Designing a nanobody against a HicB family antitoxin

The target is the antitoxin component of a bacterial toxin-antitoxin system, from the HicB family.

Target sequence: MEKNLDFYLNISYPIEIEKIAPDEGGGILASIPMLGKHAFLGDGETIEEALANLEEIKTYLFQKYLNQGIPIPLYS

Starting nanobody, numbered sequentially rather than by an antibody scheme: EVQLVESGGGLVQAGGFLRLSCELRGSTVGLRIMAWFRQAPGKEREFVAGMVRDTYYAEFVKGRFTISRDNAKSTVYLQMSSLKPEDTAIYFCARFKSGDFESLPDLAAYWGRGTQVTVSS

This is the structural model for those sequences.
């Protein structure tokens, strides 16, 4: 079975959501730590914004990795 | 409108130090995903130092530079010490969409105009 962009975008990777203290910059940080320490991040002023930005980054990086033949970890 | 304004560059003798500043203006988003890059004449822009929650540095830094921030002033700093002539470059700060600065420079959302650092031998 061919694993394409949609296949990976539909994997429910664990997402970490963190409210950042004002003295550390404030806002919300959303991430997928199992896919790399710092690459899969999105930030925003709300959880919804941070998740939307994380999804944008996820889509960009998955497409880039598939084009370069870089394996994307599975999760179930 | 979002702007990044660098300052603190100049001419310095080898072995000297400088502190670069980068002020983020016009944004409600904090200094969460920030980085410094540099570009020497005839070379590609290269990663120097980055900050998310933690800090990390290009290998050539070898402990000589420290990135930090002052969120009350909306300012990121690059403290440079033990400067070498090969550190001569225009230094840019950037606000990133993600923290993989070295591999993904295209994820910079905003770039400053840069500040010149010149290290004489």

All structures and outcomes here are a model's predictions and have not been checked by experiment.

Problem: The binder's CDR1 Gly30 grazes target Gly25, and its CDR3 Leu104 rests against target Leu61 and Lys64. What happens with arginine in place of Gly30 and phenylalanine in place of Leu104?

Solution: The pair is predicted to be tolerated without benefit, so the starting design remains the parent sequence, the base for further mutations. Arg30 forms a salt bridge with target Glu45, and Phe104 reaches target Tyr65 and Gln68. Binder Arg32 loses its own bridge to Glu45, which may offset these gains.

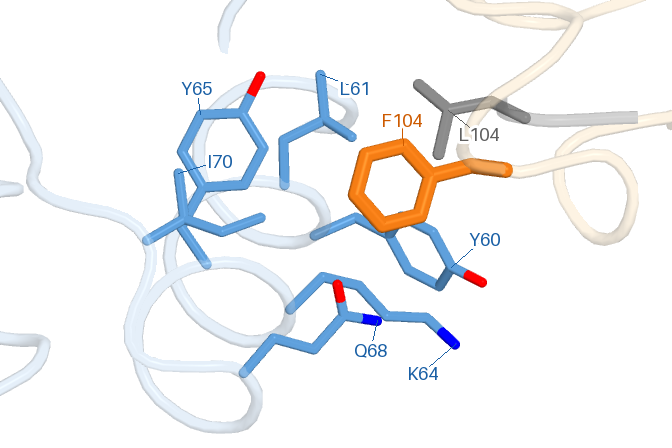
Phenylalanine (orange) in place of Leu104 (gray), with target residues in blue, including Leu61, Lys64, Tyr65 and Gln68. In every panel, a dashed line is a polar contact in that particular model; some don't hold up in repeat predictions, and the text doesn't count them.

Problem: Binder Arg53, in CDR2, pairs with target Glu18, and Lys97, in CDR3, with target Glu56. What about glycine in place of Arg53 and leucine in place of Lys97?

Solution: Predicted binding is weaker, and the binder cannot be placed reliably. Losing positive charge against an acidic surface is a plausible cause, but neither mutation can be singled out.

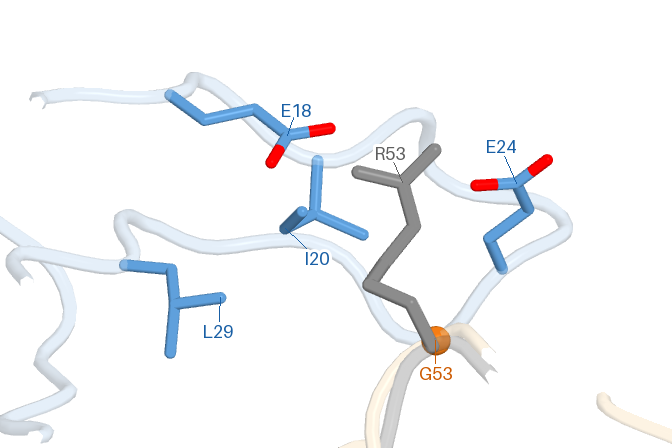
Glycine in place of Arg53, with target Glu18, Ile20 and Glu24.

Problem: Besides its salt bridge, binder Lys97 touches Ile57 on a target helix. How does histidine in place of Lys97 fare?

Solution: It is predicted to be highly advantageous and enters the parent sequence. His97 hydrogen-bonds to Asp43, on a target strand, through both backbone and side chain. The compact polar ring seems to suit this strand better than lysine suits the helix.

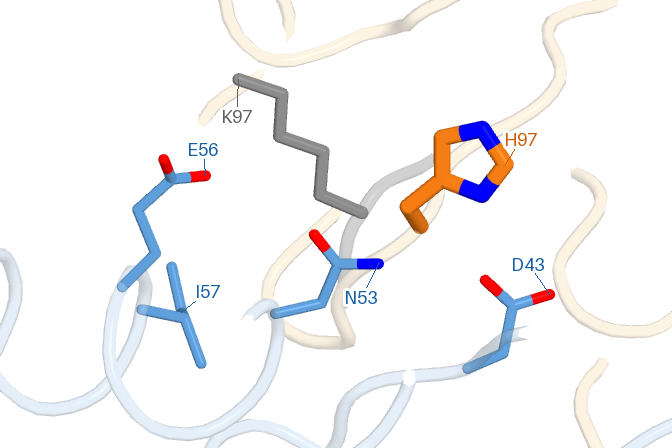
Histidine in place of Lys97, with target Asp43, Asn53 and Glu56.

Problem: Next along CDR3, Ser98 lies against target Ile57. What does glutamine in place of Ser98 do?

Solution: Predicted binding is stronger, and the mutation is kept. Gln98 retains that contact and adds a hydrogen bond to target Glu56, probably because its longer side chain can reach the acid.

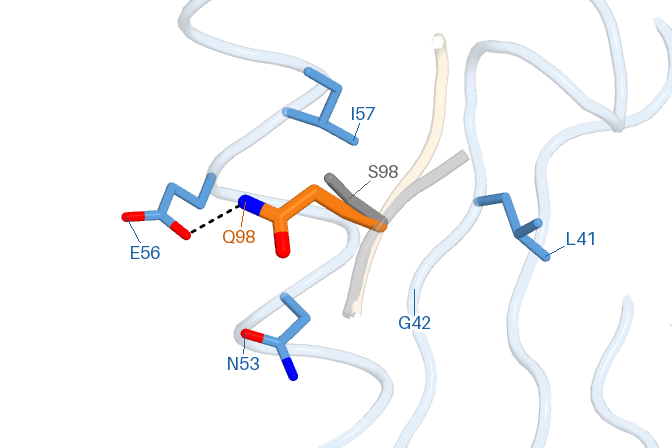
Glutamine in place of Ser98, with target Asn53, Glu56 and Ile57.

Problem: Binder His97 and Gln98 bond to target Asp43 and Glu56, respectively. What follows from isoleucine in place of His97 and serine in place of Gln98?

Solution: The pair is computed to be very unfavorable. Both sets of bonds disappear, although Ser98 finds the backbone of target Ala39. Serine undoes the previous gain, and isoleucine, whose side chain cannot hydrogen-bond, probably adds to the cost.

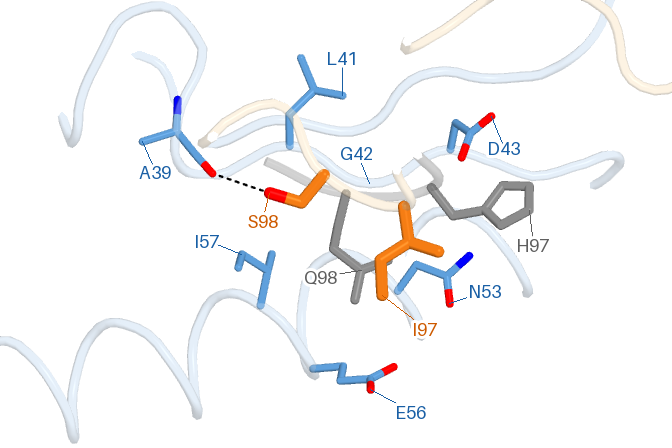
Isoleucine in place of His97 and serine in place of Gln98, with target Ala39, Asp43 and Glu56.

Problem: In CDR1, Arg32 forms salt bridges with target Asp43 and Glu45 and bonds to the target backbone at Gly26 and Gly44. What is the effect of serine in place of Arg32?

Solution: The predicted effect is negative. Ser32 only brushes target Asp43. Short and uncharged, it presumably cannot sustain the network, and new hydrogen bonds elsewhere in CDR1 do not compensate.

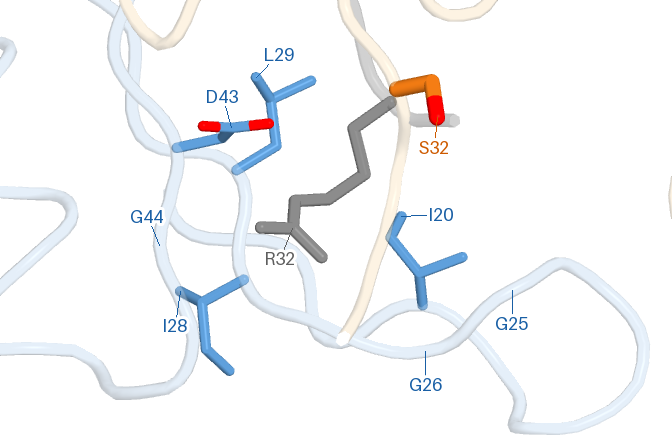
Serine in place of Arg32, with target Gly26, Asp43 and Gly44.

Problem: Facing the same acids and glycines, how does tryptophan in place of binder Arg32 do?

Solution: It is predicted to destabilize the complex greatly. Trp32 leans on target Gly25, the salt bridges vanish, and binder Ile33 and Val52 lose contacts. Bulk apparently cannot replace arginine's charge and hydrogen bonding.

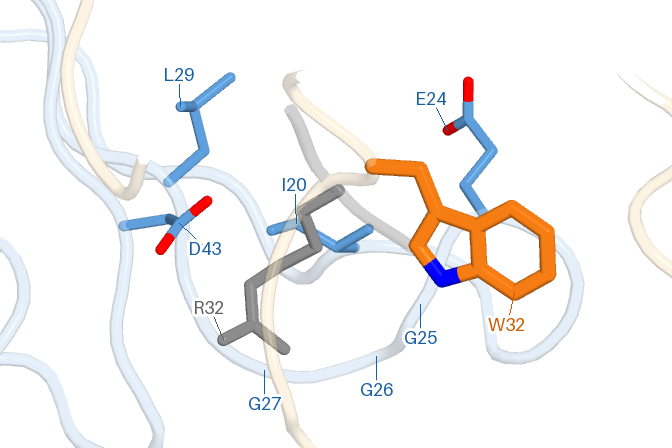
Tryptophan in place of Arg32, with target Gly25, Gly26 and Asp43.

Problem: In CDR3, Asp100 contacts target Ala39 and Leu61, while Phe101 skims target His38 and Leu41. What about asparagine in place of Asp100 and tryptophan in place of Phe101?

Solution: Together they are predicted to be damaging. Asn100 shifts a backbone hydrogen bond from target Ala39 to His38 and leaves Leu61, while Trp101 settles against target His38. The contacts do not show which mutation is responsible.

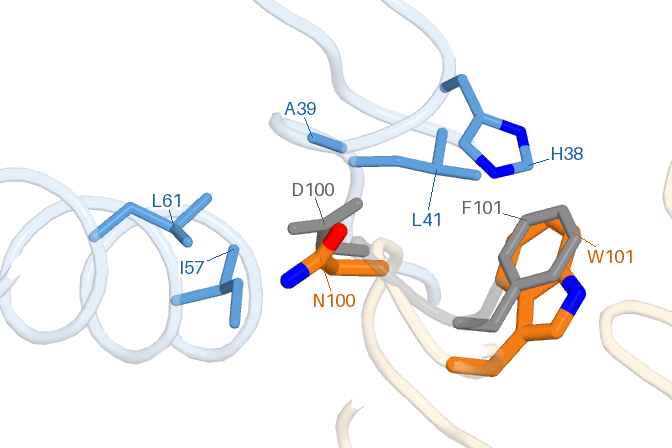
Asparagine in place of Asp100 and tryptophan in place of Phe101, with target His38, Ala39 and Leu61.

Problem: Arg95, in CDR3, forms a salt bridge with target Asp43. Does lysine in place of Arg95 change anything?

Solution: Predicted binding is weaker, although the bridge survives. The contacts leave this unexplained, but arginine's broad, flat tip may fit the carboxylate better.

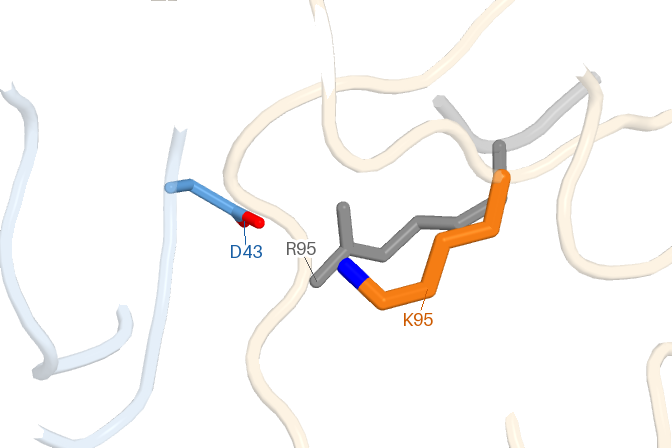
Lysine in place of Arg95, with target Asp43.

Problem: Binder Gly30 lightly touches target Gly25 and Glu45. What does leucine in place of Gly30 do?

Solution: The predicted effect is strongly negative. Leu30 finds no lasting partner. A greasy side chain may be ill suited to this polar edge, since size alone fits poorly with the tolerance of arginine in the first trial.

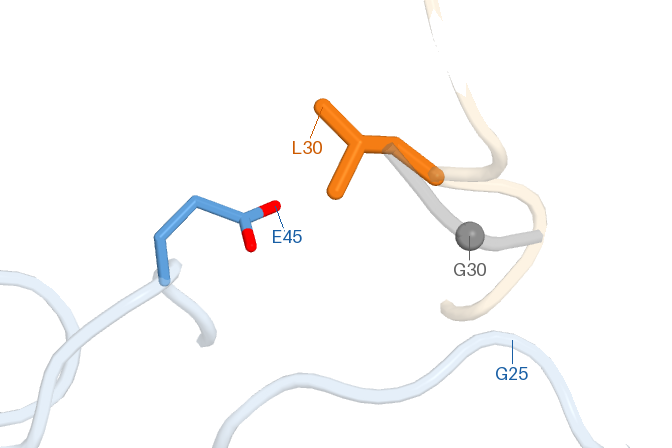
Leucine in place of Gly30, with target Gly25 and Glu45.

Problem: Binder His97 holds target Asp43 by backbone and side chain. What happens with arginine in place of His97?

Solution: Predicted binding is much weaker. Arg97 keeps the backbone bond and touches target Asn53, but the side-chain bond is gone, and CDR2 loses contacts. This position seems to depend more on histidine's fit than on positive charge.

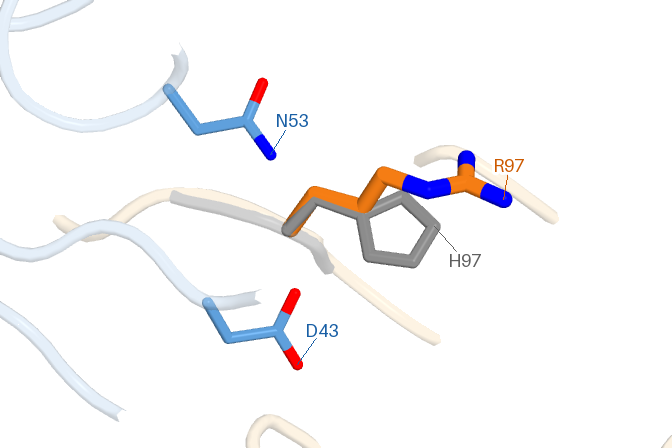
Arginine in place of His97, with target Asp43 and Asn53.

Problem: Binder Asp54, in CDR2, grazes target His38, and binder Gln98 bonds to target Glu56. How do tyrosine in place of Asp54 and serine in place of Gln98 fare?

Solution: They are predicted to be severely damaging. Tyr54 makes no persistent contact, and Ser98 keeps only target Ile57. Losing glutamine's hydrogen bond probably explains part of the drop, while tyrosine's share is unclear.

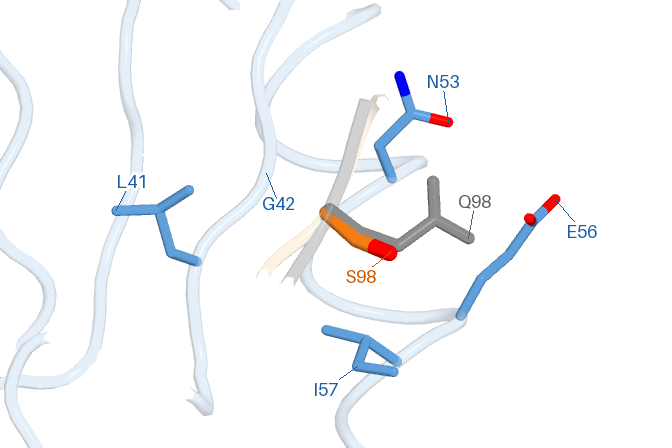
Serine in place of Gln98, with target Glu56 and Ile57.

Problem: In CDR3, Asp100 contacts target Ala39 and Leu61, and Leu107 just reaches target Ile57. What follows from glutamine in place of Asp100 and methionine in place of Leu107?

Solution: The pair is predicted to stabilize the complex, and both join the parent sequence. Gln100 makes a backbone bond with target His38, Met107 lies against target Glu56 and Ile57, and binder Gln98 gains a hydrogen bond to target Asn53. Closer contact with the helix may help. Asn100 makes the same backbone bond in an unfavorable trial, however, and neither mutation here is tested alone.

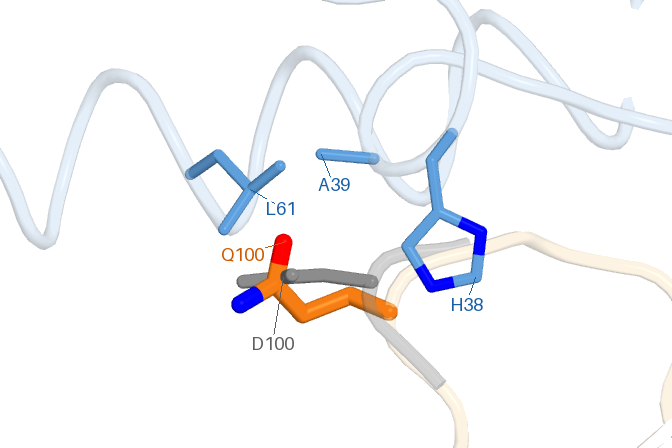
Glutamine in place of Asp100, with target His38, Ala39 and Leu61.

Problem: Binder Gly30 skims target Gly25 and Glu45, and CDR3 Phe96 hardly meets target Asp43. What about aspartate in place of Gly30 and alanine in place of Phe96?

Solution: This trial is computed to be highly unfavorable. Asp30 sits near target Asp43 and Glu45, suggesting charge repulsion. Ala96 remains marginal to the interface, though removing the ring could also unsettle CDR3.

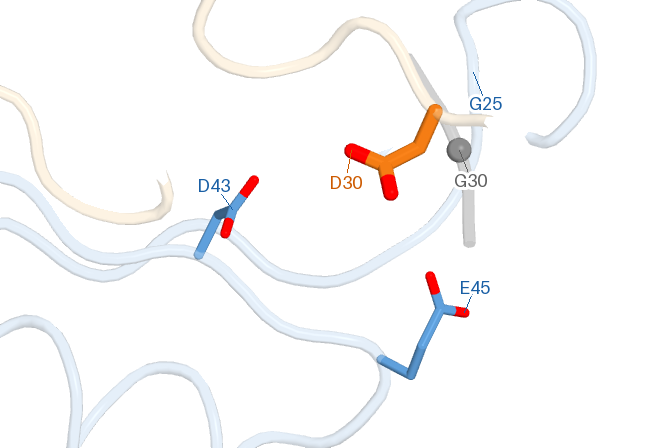
Aspartate in place of Gly30, with target Gly25, Asp43 and Glu45.

Problem: Val29, in CDR1, makes glancing contact with target Glu45. What does serine in place of Val29 do?

Solution: The predicted effect is neutral, and the parent sequence stands. Ser29 is equally peripheral, which may explain the tolerance, although some contacts shift elsewhere and binder Arg95 loses its salt bridge.

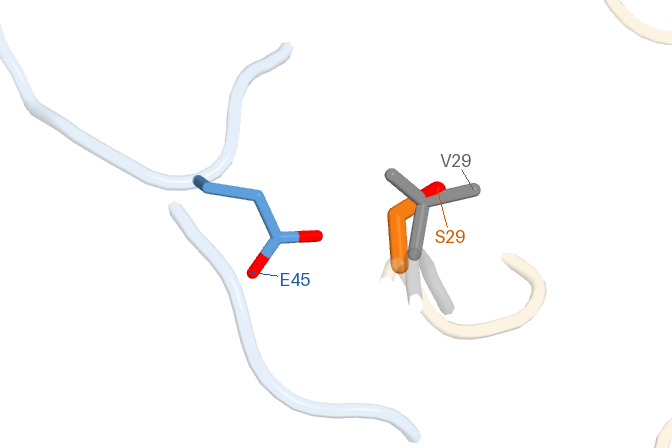
Serine in place of Val29, with target Glu45.

Problem: Nearby, binder Leu31 brushes target Gly25. How does methionine in place of Leu31 fare?

Solution: Predicted binding is about the same, and the mutation is not adopted. Met31 has no consistent target contact, so this side chain probably contributes little to the interface.

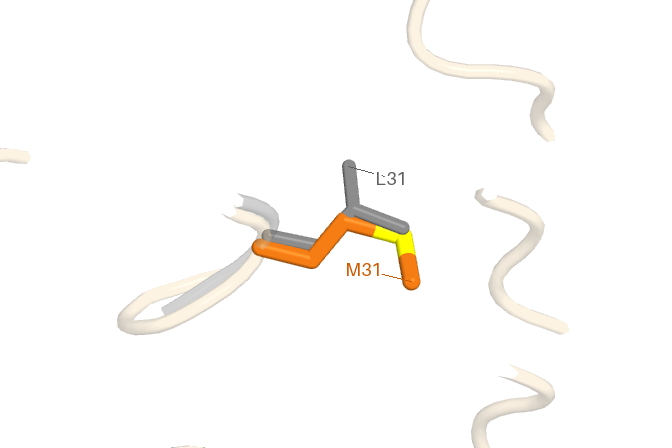
Methionine in place of Leu31, with no target residue near enough to draw.

Problem: Gly99, in CDR3, shares a backbone hydrogen bond with target Leu41. What happens with asparagine in place of Gly99?

Solution: It is predicted to destabilize the complex. Asn99 bonds to the backbone of target His38 and still touches Leu41, but the original bond is lost. Glycine may let the loop approach the target strand more closely.

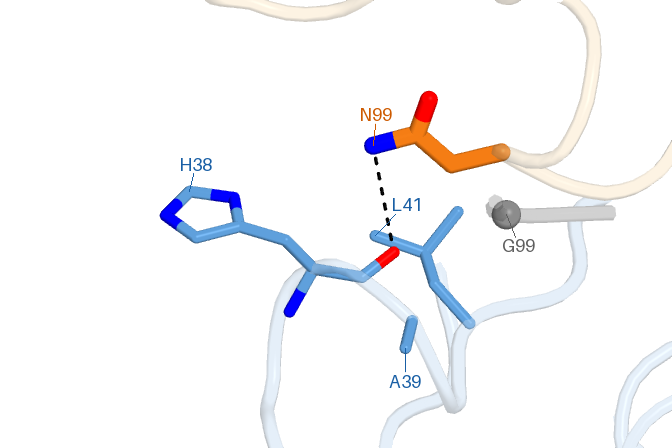
Asparagine in place of Gly99, with target His38, Ala39 and Leu41.

Problem: Tyr56, in CDR2, rests against target His38, and binder Gln98 bonds to target Asn53 and Glu56. What follows from phenylalanine in place of Tyr56 and aspartate in place of Gln98?

Solution: Predicted binding is far weaker. Phe56 preserves its contact, whereas Asp98 loses the hydrogen bonds. A short acid near target Glu56 is the likelier cause, though the mutations are not tested separately.

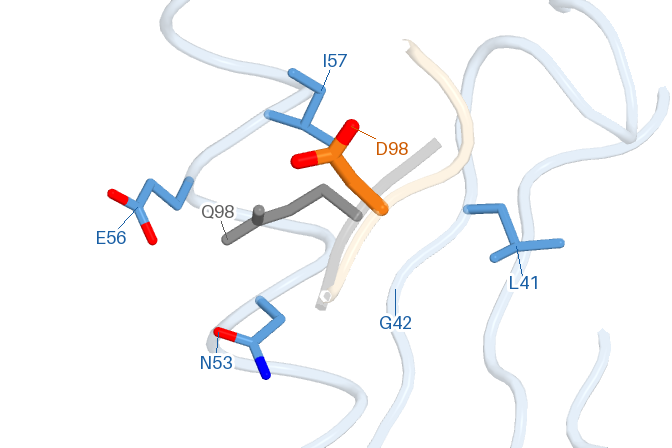
Aspartate in place of Gln98, with target Asn53, Glu56 and Ile57.

The best design overall has histidine in place of Lys97, glutamine in place of both Ser98 and Asp100, and methionine in place of Leu107. Its interface is modelled with confidence, and its predicted binding is much stronger than at the start.

Final sequence: EVQLVESGGGLVQAGGFLRLSCELRGSTVGLRIMAWFRQAPGKEREFVAGMVRDTYYAEFVKGRFTISRDNAKSTVYLQMSSLKPEDTAIYFCARFHQGQFESLPDMAAYWGRGTQVTVSS

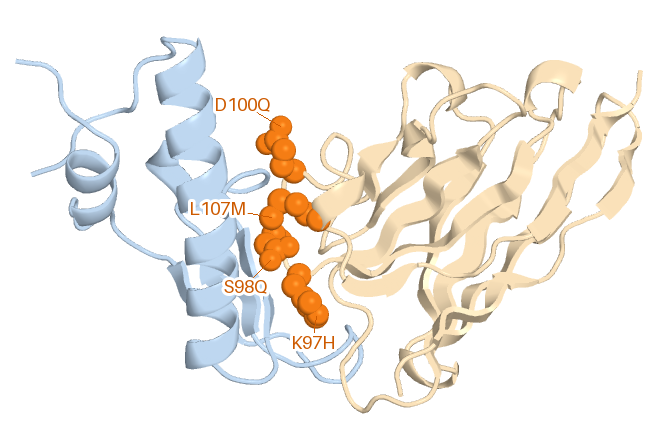
The final complex, with the target pale blue, the binder pale orange and the changed side chains as orange spheres.

The predictions favor a binder that surrounds target Asp43, with arginines at binder positions 32 and 95 for salt bridges and histidine at 97 for hydrogen bonds. They also favor a long, neutral amide at 98 to reach target Asn53 and Glu56, and glycine at 99 to meet the backbone of target Leu41. Binder Gln100 and Met107 are supported only as a pair. In the modelled complex, binder Arg53 engages target Glu18 and Glu24, while hydrophobic Ile33 and Val52 cover target Leu41.

The predictions argue against leucine at binder position 30 and, from paired mutations only, against acids at 30 or 98. Although this target surface is acidic, positive charge is not enough: lysine at 95 and arginine at 97 are both computed to be unfavorable, suggesting that a side chain's shape must suit its site too.